The target is 4a-hydroxytetrahydrobiopterin dehydratase from Parachlamydia acanthamoebae.

Target sequence: MDSQKGIKDLAQNDLSERAVVFQPLSKDQINHLILELGPNWSIDTTFTHIEKQLSFSNYMEGVDLVNWLARQAEEHNHHPDIYLGYKKMTLLLTTHNISALSLADFILAAKIEKYLSEHFN

Starting binder sequence: QKSKEEEEEEVKKIKERFEKGLEKIRERYRKGGGGDDLLDVLVMKLVIKLEMEKAENIEDPELRKELVEFLQEVFAEAEEIEEKAKAQ

Backbone model:
Amino acid sequence: MDSQKGIKDLAQNDLSERAVVFQPLSKDQINHLILELGPNWSIDTTFTHIEKQLSFSNYMEGVDLVNWLARQAEEHNHHPDIYLGYKKMTLLLTTHNISALSLADFILAAKIEKYLSEHFN
Amino acid sequence: QKSKEEEEEEVKKIKERFEKGLEKIRERYRKGGGGDDLLDVLVMKLVIKLEMEKAENIEDPELRKELVEFLQEVFAEAEEIEEKAKAQ
Repeated sequence: MDSQKGIKDLAQNDLSERAVVFQPLSKDQINHLILELGPNWSIDTTFTHIEKQLSFSNYMEGVDLVNWLARQAEEHNHHPDIYLGYKKMTLLLTTHNISALSLADFILAAKIEKYLSEHFN
Repeated sequence: QKSKEEEEEEVKKIKERFEKGLEKIRERYRKGGGGDDLLDVLVMKLVIKLEMEKAENIEDPELRKELVEFLQEVFAEAEEIEEKAKAQ
């Protein structure tokens, strides 16, 4: 199954439903989405952002991920905060203009998890 | 490495969770929920897609097929609910 087709279909509805993708999520909705992303994502106590910490076996793995993330951010006009250090990375996802988590944050997180499973397993 | 018994229990729990979640959405739609129903359905569709990706890691091929087919059916129903919510 091409998992990107399902996500692309959601984004393709955007021109009339863009506000829905960027609406604040309820705590119940966030909890369902976090359960599916797995234990590698943490959430703050105010439910406004999710965070993932990564370690790499070499420096270029982090640079490759930054480049891939940049292409995703430009394609979807939704940009993560990326903190790249020596063979480490912290990703922080939030929807700044609503000071909350939206479905767009979780769509990006799901794409990151797919990238990681394809390149680092 | 998971045993077949562990994978059987995992599949059962996943199916129960999605049946319960879908029933909540059906009930809310019957009561005329409006825009909140659409967001709930979109969230459900993404959760289903994430679970489909995880299902590919199930080692038992019959359990993997069973779960994927179930998730496809739930996704199709979520799409039907989404279409009805947009029409309101």

Nothing here is measured in a laboratory: every structure is predicted, and every effect is judged by a computed interface score.

The first mutant of the binder has lysine in place of Arg17, isoleucine in place of Leu39 and isoleucine in place of Glu53, and it scores below the starting design. Originally, Arg17 in the binder's first helix forms a salt bridge with the target's Glu36. In the second helix, Leu39 rests against the target's Val20, Leu25 and Gln29, while Glu53 only grazes its Ser3. The mutant cannot be placed reliably on the target, so the contacts do not show which substitution is responsible.

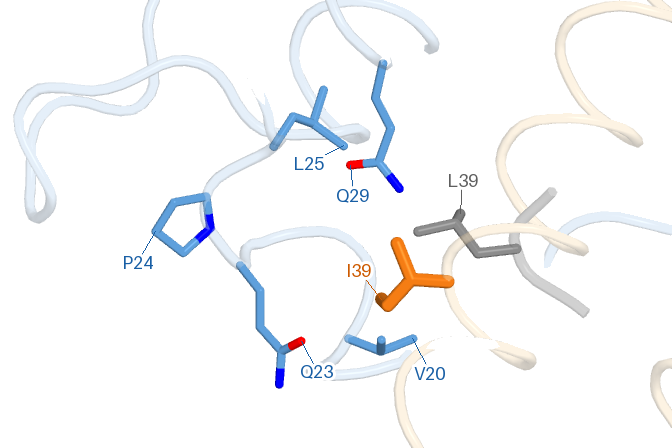
Isoleucine (orange) in place of the binder's Leu39 (gray), with the target's Val20, Leu25, Gln29 and their neighbors in blue. The close-ups each come from a single predicted structure, whose polar contacts are dashed; the text counts only contacts that most of the models share.

With alanine in place of Lys49 and glutamate in place of Gln72, predicted binding is stronger than at the start. Lys49 lies against the target's Gly6, whereas the small alanine meets its Ile7. In the binder's third helix, Gln72 hardly reaches the target's Met1, but glutamate hydrogen-bonds to the target's Ser3 and Gln4 backbone and touches Gln4 and Ile7. The binder's Met52 and Glu53 also gain contacts nearby. Together the substitutions seem to seat the target's N-terminal helix more snugly, and this mutant becomes the best design so far.

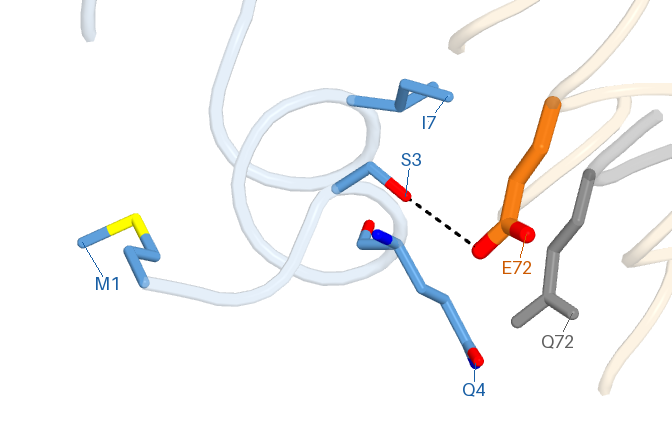
Glutamate in place of Gln72, with the target's Met1, Ser3, Gln4 and Ile7.

Valine in place of the new Ala49 scores far below the best design so far. Valine still touches the target's Ile7, but the binder's Met52, Glu53 and Glu56 all lose their packing against the target's Lys8. The branched side chain probably acts as a wedge where alanine lets the helices approach closely.

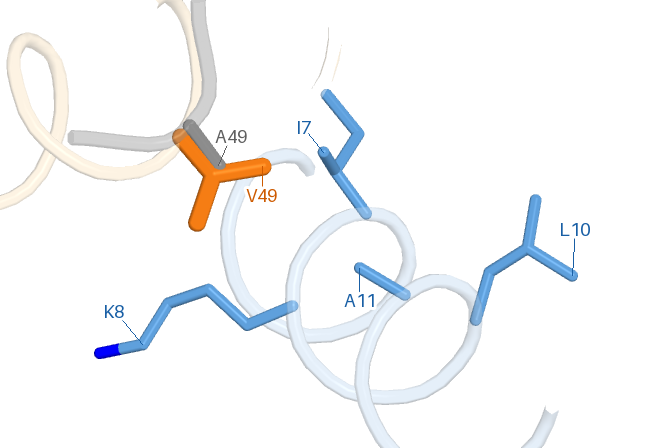
Valine in place of Ala49, beside the target's Ile7, Lys8, Leu10 and Ala11.

A mutant with alanine in place of Glu56 and phenylalanine in place of Leu71 is greatly inferior by the score. Glu56 forms a salt bridge with the target's Lys8, and Leu71 brushes its Ile7; neither replacement keeps a lasting contact. The binder's Met52 also parts from Lys8, and its Glu72 loses the backbone hydrogen bond. The hold on the N-terminal helix appears to loosen, through either substitution or both.

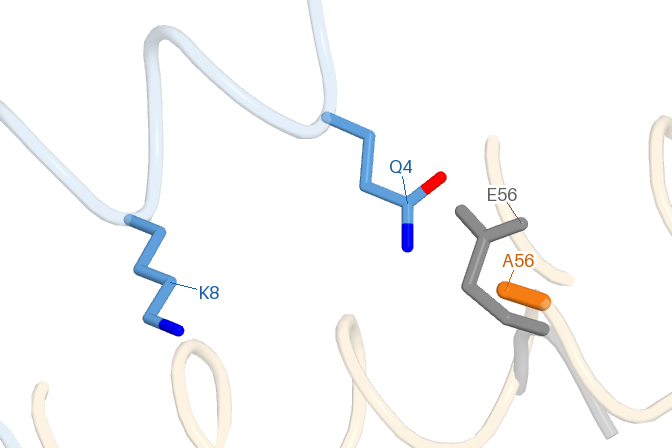
Alanine in place of Glu56, near the target's Gln4 and Lys8.

Valine in place of Arg17, together with isoleucine in place of Ala49, is expected to hurt. The binder adopts a different pose. Position 17 leaves the target's Leu35 and Glu36 for its Asp14, Leu15 and Arg18, while position 49 moves from the target's Ile7 to its His32, Leu33 and Glu36. A lost salt bridge and renewed crowding at position 49 could each disfavor the earlier arrangement.

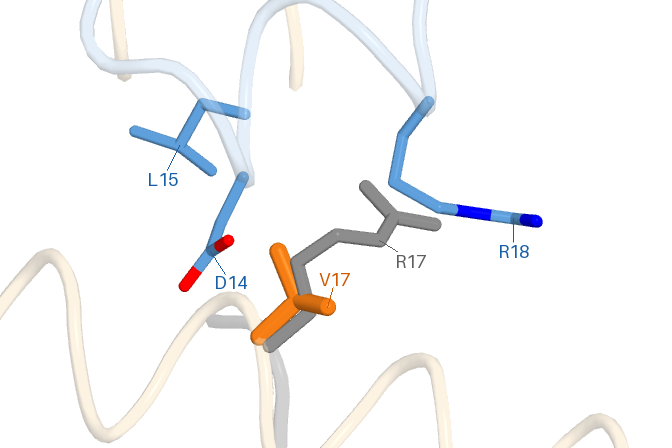
Valine in place of Arg17, with the old binder laid onto the new pose, near the target's Asp14, Leu15 and Arg18.

Predicted binding is much weaker with isoleucine in place of Leu46 and tyrosine in place of Phe75, and no dependable complex emerges. Leu46 ordinarily sits among the target's Leu33, Leu103, Phe106 and Ile107, and Phe75 covers its Ile7 and Leu10. Both sites are hydrophobic, so either branching nearer the backbone or an added hydroxyl could spoil the fit.

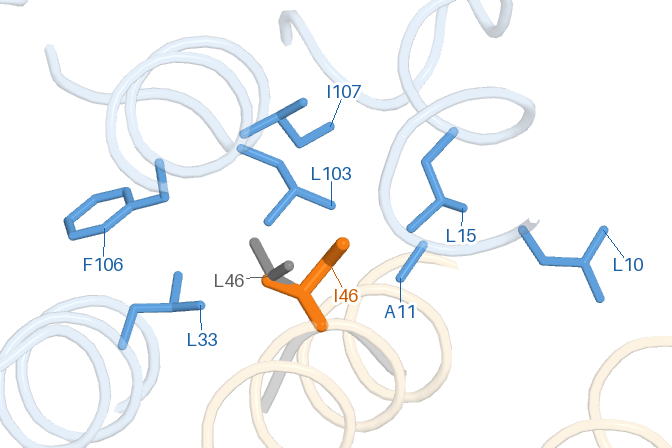
Isoleucine in place of Leu46, among target residues including Leu33, Leu103, Phe106 and Ile107.

The mutant with glutamate in place of Lys13 and glutamine in place of Glu82 falls far below the best design so far. Position 13 makes no persistent contact either way. Glu82, however, pairs with the target's Arg18, whereas neutral glutamine merely skims its Glu17. The pose shifts, and the binder's Leu42, Met52 and Lys54 lose contacts. Loss of the charge pair is a plausible cause, though an indirect effect from position 13 remains possible.

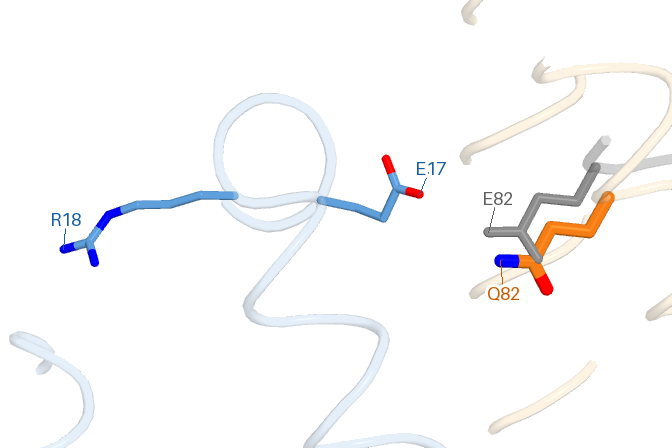
Glutamine in place of Glu82, with the target's Glu17 and Arg18.

Lysine in place of Asp40 and methionine in place of Leu46 give a mutant that is far inferior by the score, with an uncertain position on the target. Asp40 normally hydrogen-bonds to the target's Gln29, and lysine changes both its reach and its charge. Methionine stays hydrophobic but may fill Leu46's pocket less well. The two effects cannot be separated.

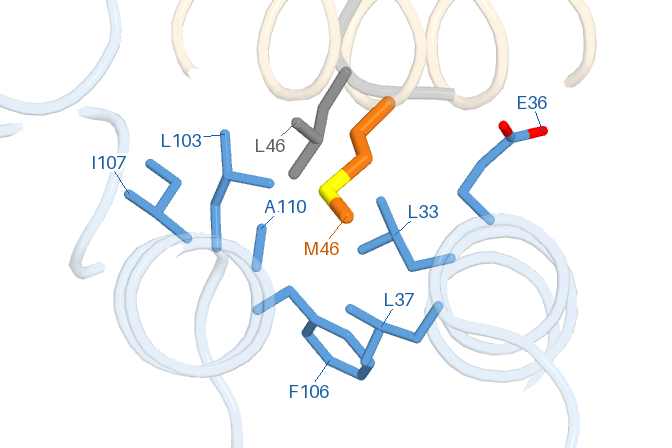
Methionine in place of Leu46, with target residues including Leu33, Leu103, Phe106 and Ile107.

Phenylalanine in place of Val47 is expected to hurt severely, even on its own. Valine lies against His32, Leu33 and Glu36 on one target helix, and the mutant has no trustworthy binding pose. A rigid aromatic ring is probably too bulky for this space.

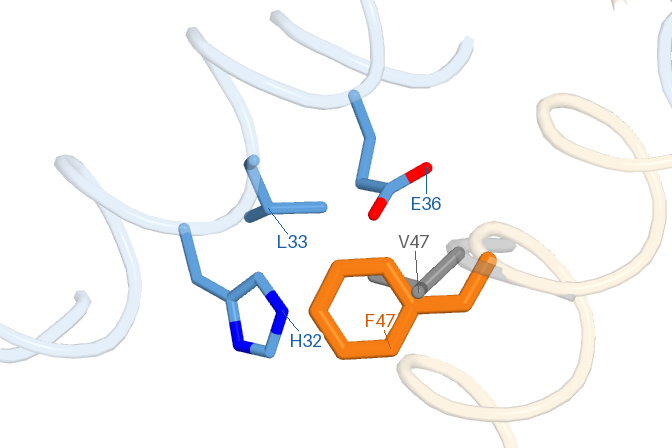
Phenylalanine in place of Val47, beside the target's His32, Leu33 and Glu36.

With lysine in place of Val47 and glutamine in place of Lys86, predicted binding is again much weaker, and the binder's placement is unresolved. Removing Lys86 should ease a repulsion with the target's Arg18. Suspicion therefore leans toward position 47, where a charged group would lie near the target's hydrophobic Leu33, although neither substitution is tested alone.

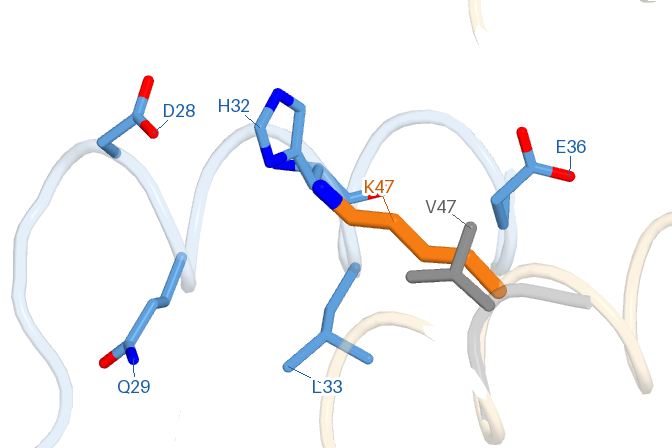
Lysine in place of Val47, with the mutant laid onto the earlier design's pose, near the target's His32, Leu33 and Glu36.

Histidine in place of Lys54 scores below the best design so far. Lysine engages the target's Glu36 through both a backbone hydrogen bond and a salt bridge. Histidine, shorter and mostly uncharged, keeps only the hydrogen bond, which suggests that positive charge matters here. The binder's distant Glu72 also loses its backbone hydrogen bond.

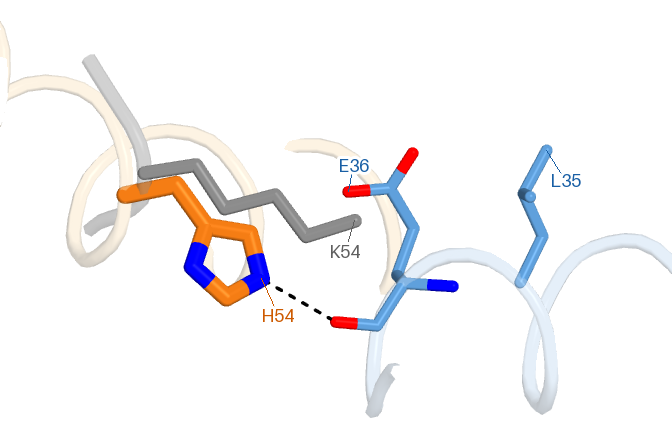
Histidine in place of Lys54, next to the target's Leu35 and Glu36.

A mutant combining leucine in place of Val47, methionine in place of Glu53 and lysine in place of Phe75 is greatly inferior by the score. No credible pose remains to show what becomes of Val47's contacts or of Glu53's contact with the target's Lys8. Chemically, the harshest change is at position 75, where a charge replaces the ring covering the target's Ile7 and Leu10.

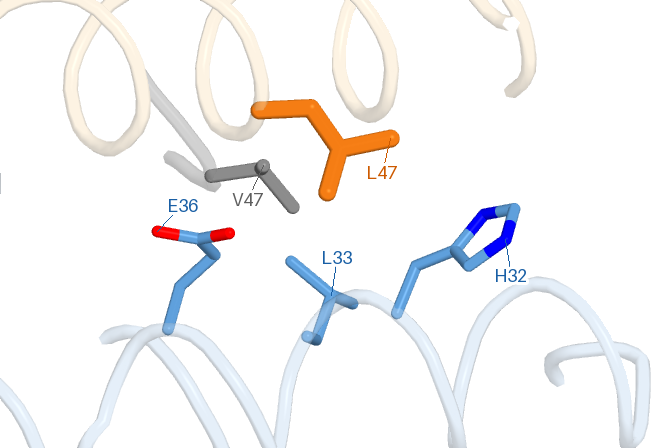
Leucine in place of Val47, with the target's His32, Leu33 and Glu36.

Histidine in place of Leu39, aspartate in place of Glu51 and threonine in place of Glu82 together make predicted binding far weaker, leaving the complex poorly defined. Leu39 had touched the target's Val20, Leu25 and Leu103, and Glu82 had paired with its Arg18. Threonine cannot form that salt bridge, and aspartate preserves the negative charge that Glu51 holds near the target's Glu36. Any of the three may contribute.

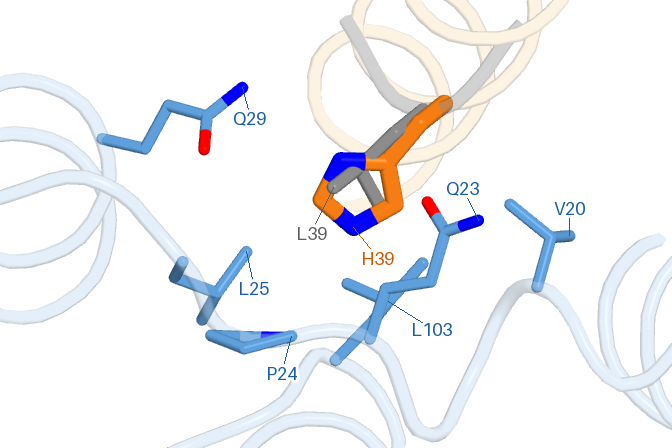
Histidine in place of Leu39, among target residues including Val20, Leu25, Gln29 and Leu103.

The mutant with alanine in place of Gly35, glutamine in place of Leu39 and leucine in place of Val47 scores above the best design so far and takes over that role. Gln39 keeps the contact with the target's Leu25 and adds hydrogen bonds to its Pro24 backbone and Gln29, which suits this partly polar edge. Leu47 meets the same residues as valine did, so leucine can fit there. Ala35 makes no regular contact but may steady the start of the second helix. The combination wins despite contacts lost by the binder's Asp40, Glu56 and Glu72.

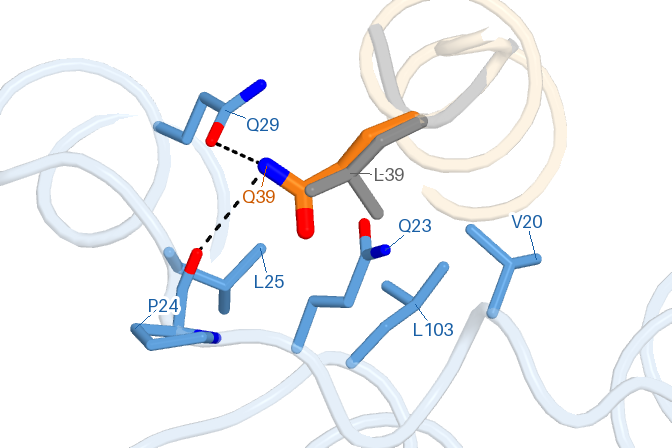
Glutamine in place of Leu39, with target residues including Pro24, Leu25 and Gln29.

Tryptophan in place of Met52, methionine in place of Lys54 and serine in place of Val68 are together expected to hurt greatly. The mutant finds no convincing pose. Flexible Met52 fits against the target's Gln4, Ile7 and Lys8, where a large ring may crowd, and methionine cannot reproduce Lys54's salt bridge with the target's Glu36. Val68 has only a marginal contact with the target's Gln4 to lose.

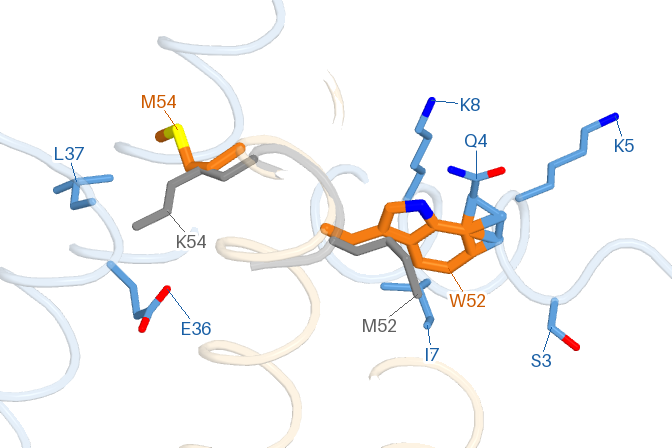
Tryptophan in place of Met52 and methionine in place of Lys54, with target residues including Gln4, Ile7, Lys8 and Glu36.

With methionine in place of Glu53, isoleucine in place of Ala85 and leucine in place of Lys86, the mutant is superior by the score, and all three are carried forward. Position 53 trades a salt bridge with the target's Lys8 for packing against its Lys114, whose long hydrocarbon stem suits methionine. Neither Ile85 nor Leu86 holds on to the target, but the repulsion between Lys86 and the target's Arg18 disappears. The binder's Asp40 regains its hydrogen bond, while its Lys45 loses a salt bridge with the target's Asp14. The gain may be shared among the substitutions.

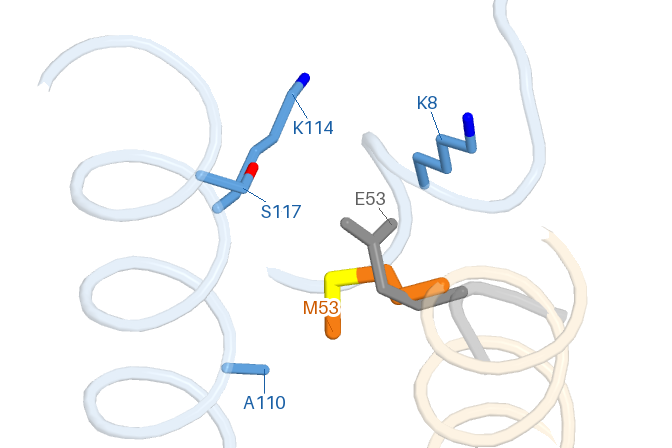
Methionine in place of Glu53, near the target's Lys8, Ala110, Lys114 and Ser117.

Arginine in place of Glu51 makes predicted binding stronger still, and this mutant becomes the best design so far. Glutamate presses a negative charge against the target's Glu36; arginine keeps the packing and turns that repulsion into a salt bridge, the likely source of the gain. Elsewhere, the binder's Lys45 recovers its salt bridge, while its Glu56 loses the one with the target's Lys8.

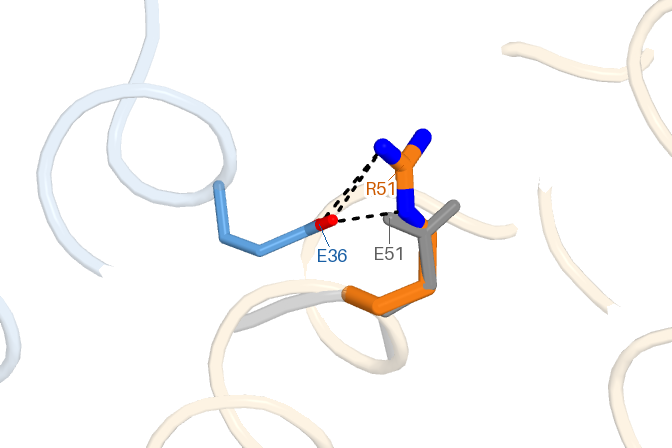
Arginine in place of Glu51, beside the target's Glu36.

Alanine in place of Arg30 leaves the score essentially unchanged and is not retained. Neither side chain at this first-helix position stays in contact with the target, consistent with the lack of effect.

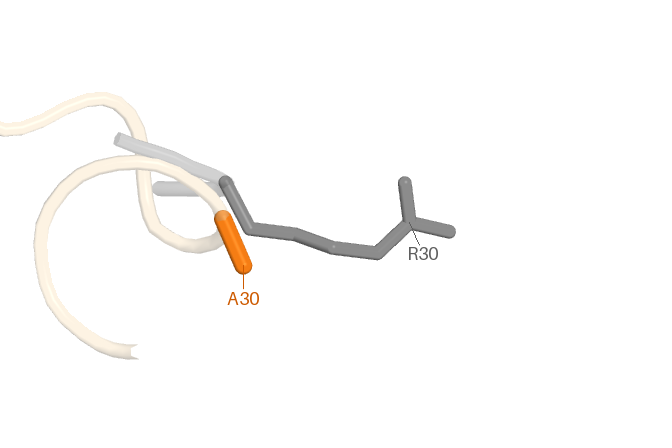
Alanine in place of Arg30, with no target residue close enough to be drawn.

The best design overall carries Ala35, Gln39, Leu47, Ala49, Arg51, Met53, Glu72, Ile85 and Leu86. It scores far above the starting design, and its interface is predicted with confidence.

Final binder sequence: QKSKEEEEEEVKKIKERFEKGLEKIRERYRKGGGADDLQDVLVMKLLIALRMMKAENIEDPELRKELVEFLEEVFAEAEEIEEKILAQ

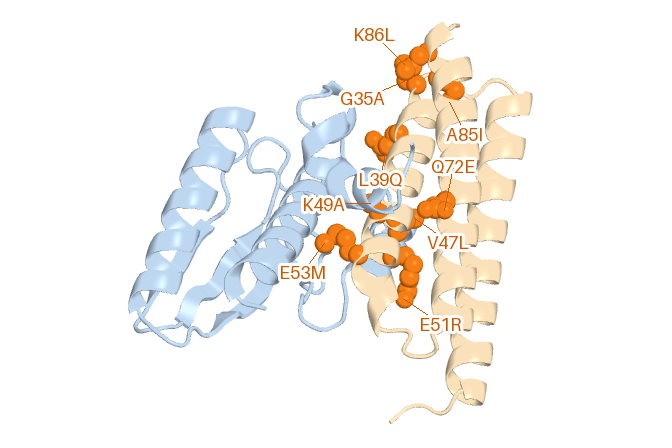
The final complex, with the target pale blue, the binder pale orange and side chains that differ from the start as orange spheres.

The predictions favor a binder whose second helix lays aliphatic side chains along the target's hydrophobic surface. Leu46 is central, contacting the target's Leu15, Leu33, Leu103, Phe106 and Ile107, and is flanked by the binder's Leu42, Val43 and Leu50. Position 47 accepts valine or leucine. Against the target's N-terminal helix, the preferred arrangement is a small alanine at binder position 49, flexible methionines at 52 and 53, and Glu72 and Phe75 from the third helix.

Around this core, the predictions favor complementary polar groups. The binder's Arg17, Arg51 and Lys54 surround the target's Glu36 with positive charge, and its Gln39 and Asp40 hydrogen-bond to the target's Gln29. The binder's Lys45 and Glu82 pair with the target's Asp14 and Arg18, respectively.

The clearest things to avoid, each shown by a single substitution, are valine at binder position 49, phenylalanine at 47, histidine in place of Lys54 and a glutamate at 51 facing the target's Glu36. Replacing Leu46, Phe75 or Glu82 is also disfavored, though that evidence comes only from mutants with several substitutions.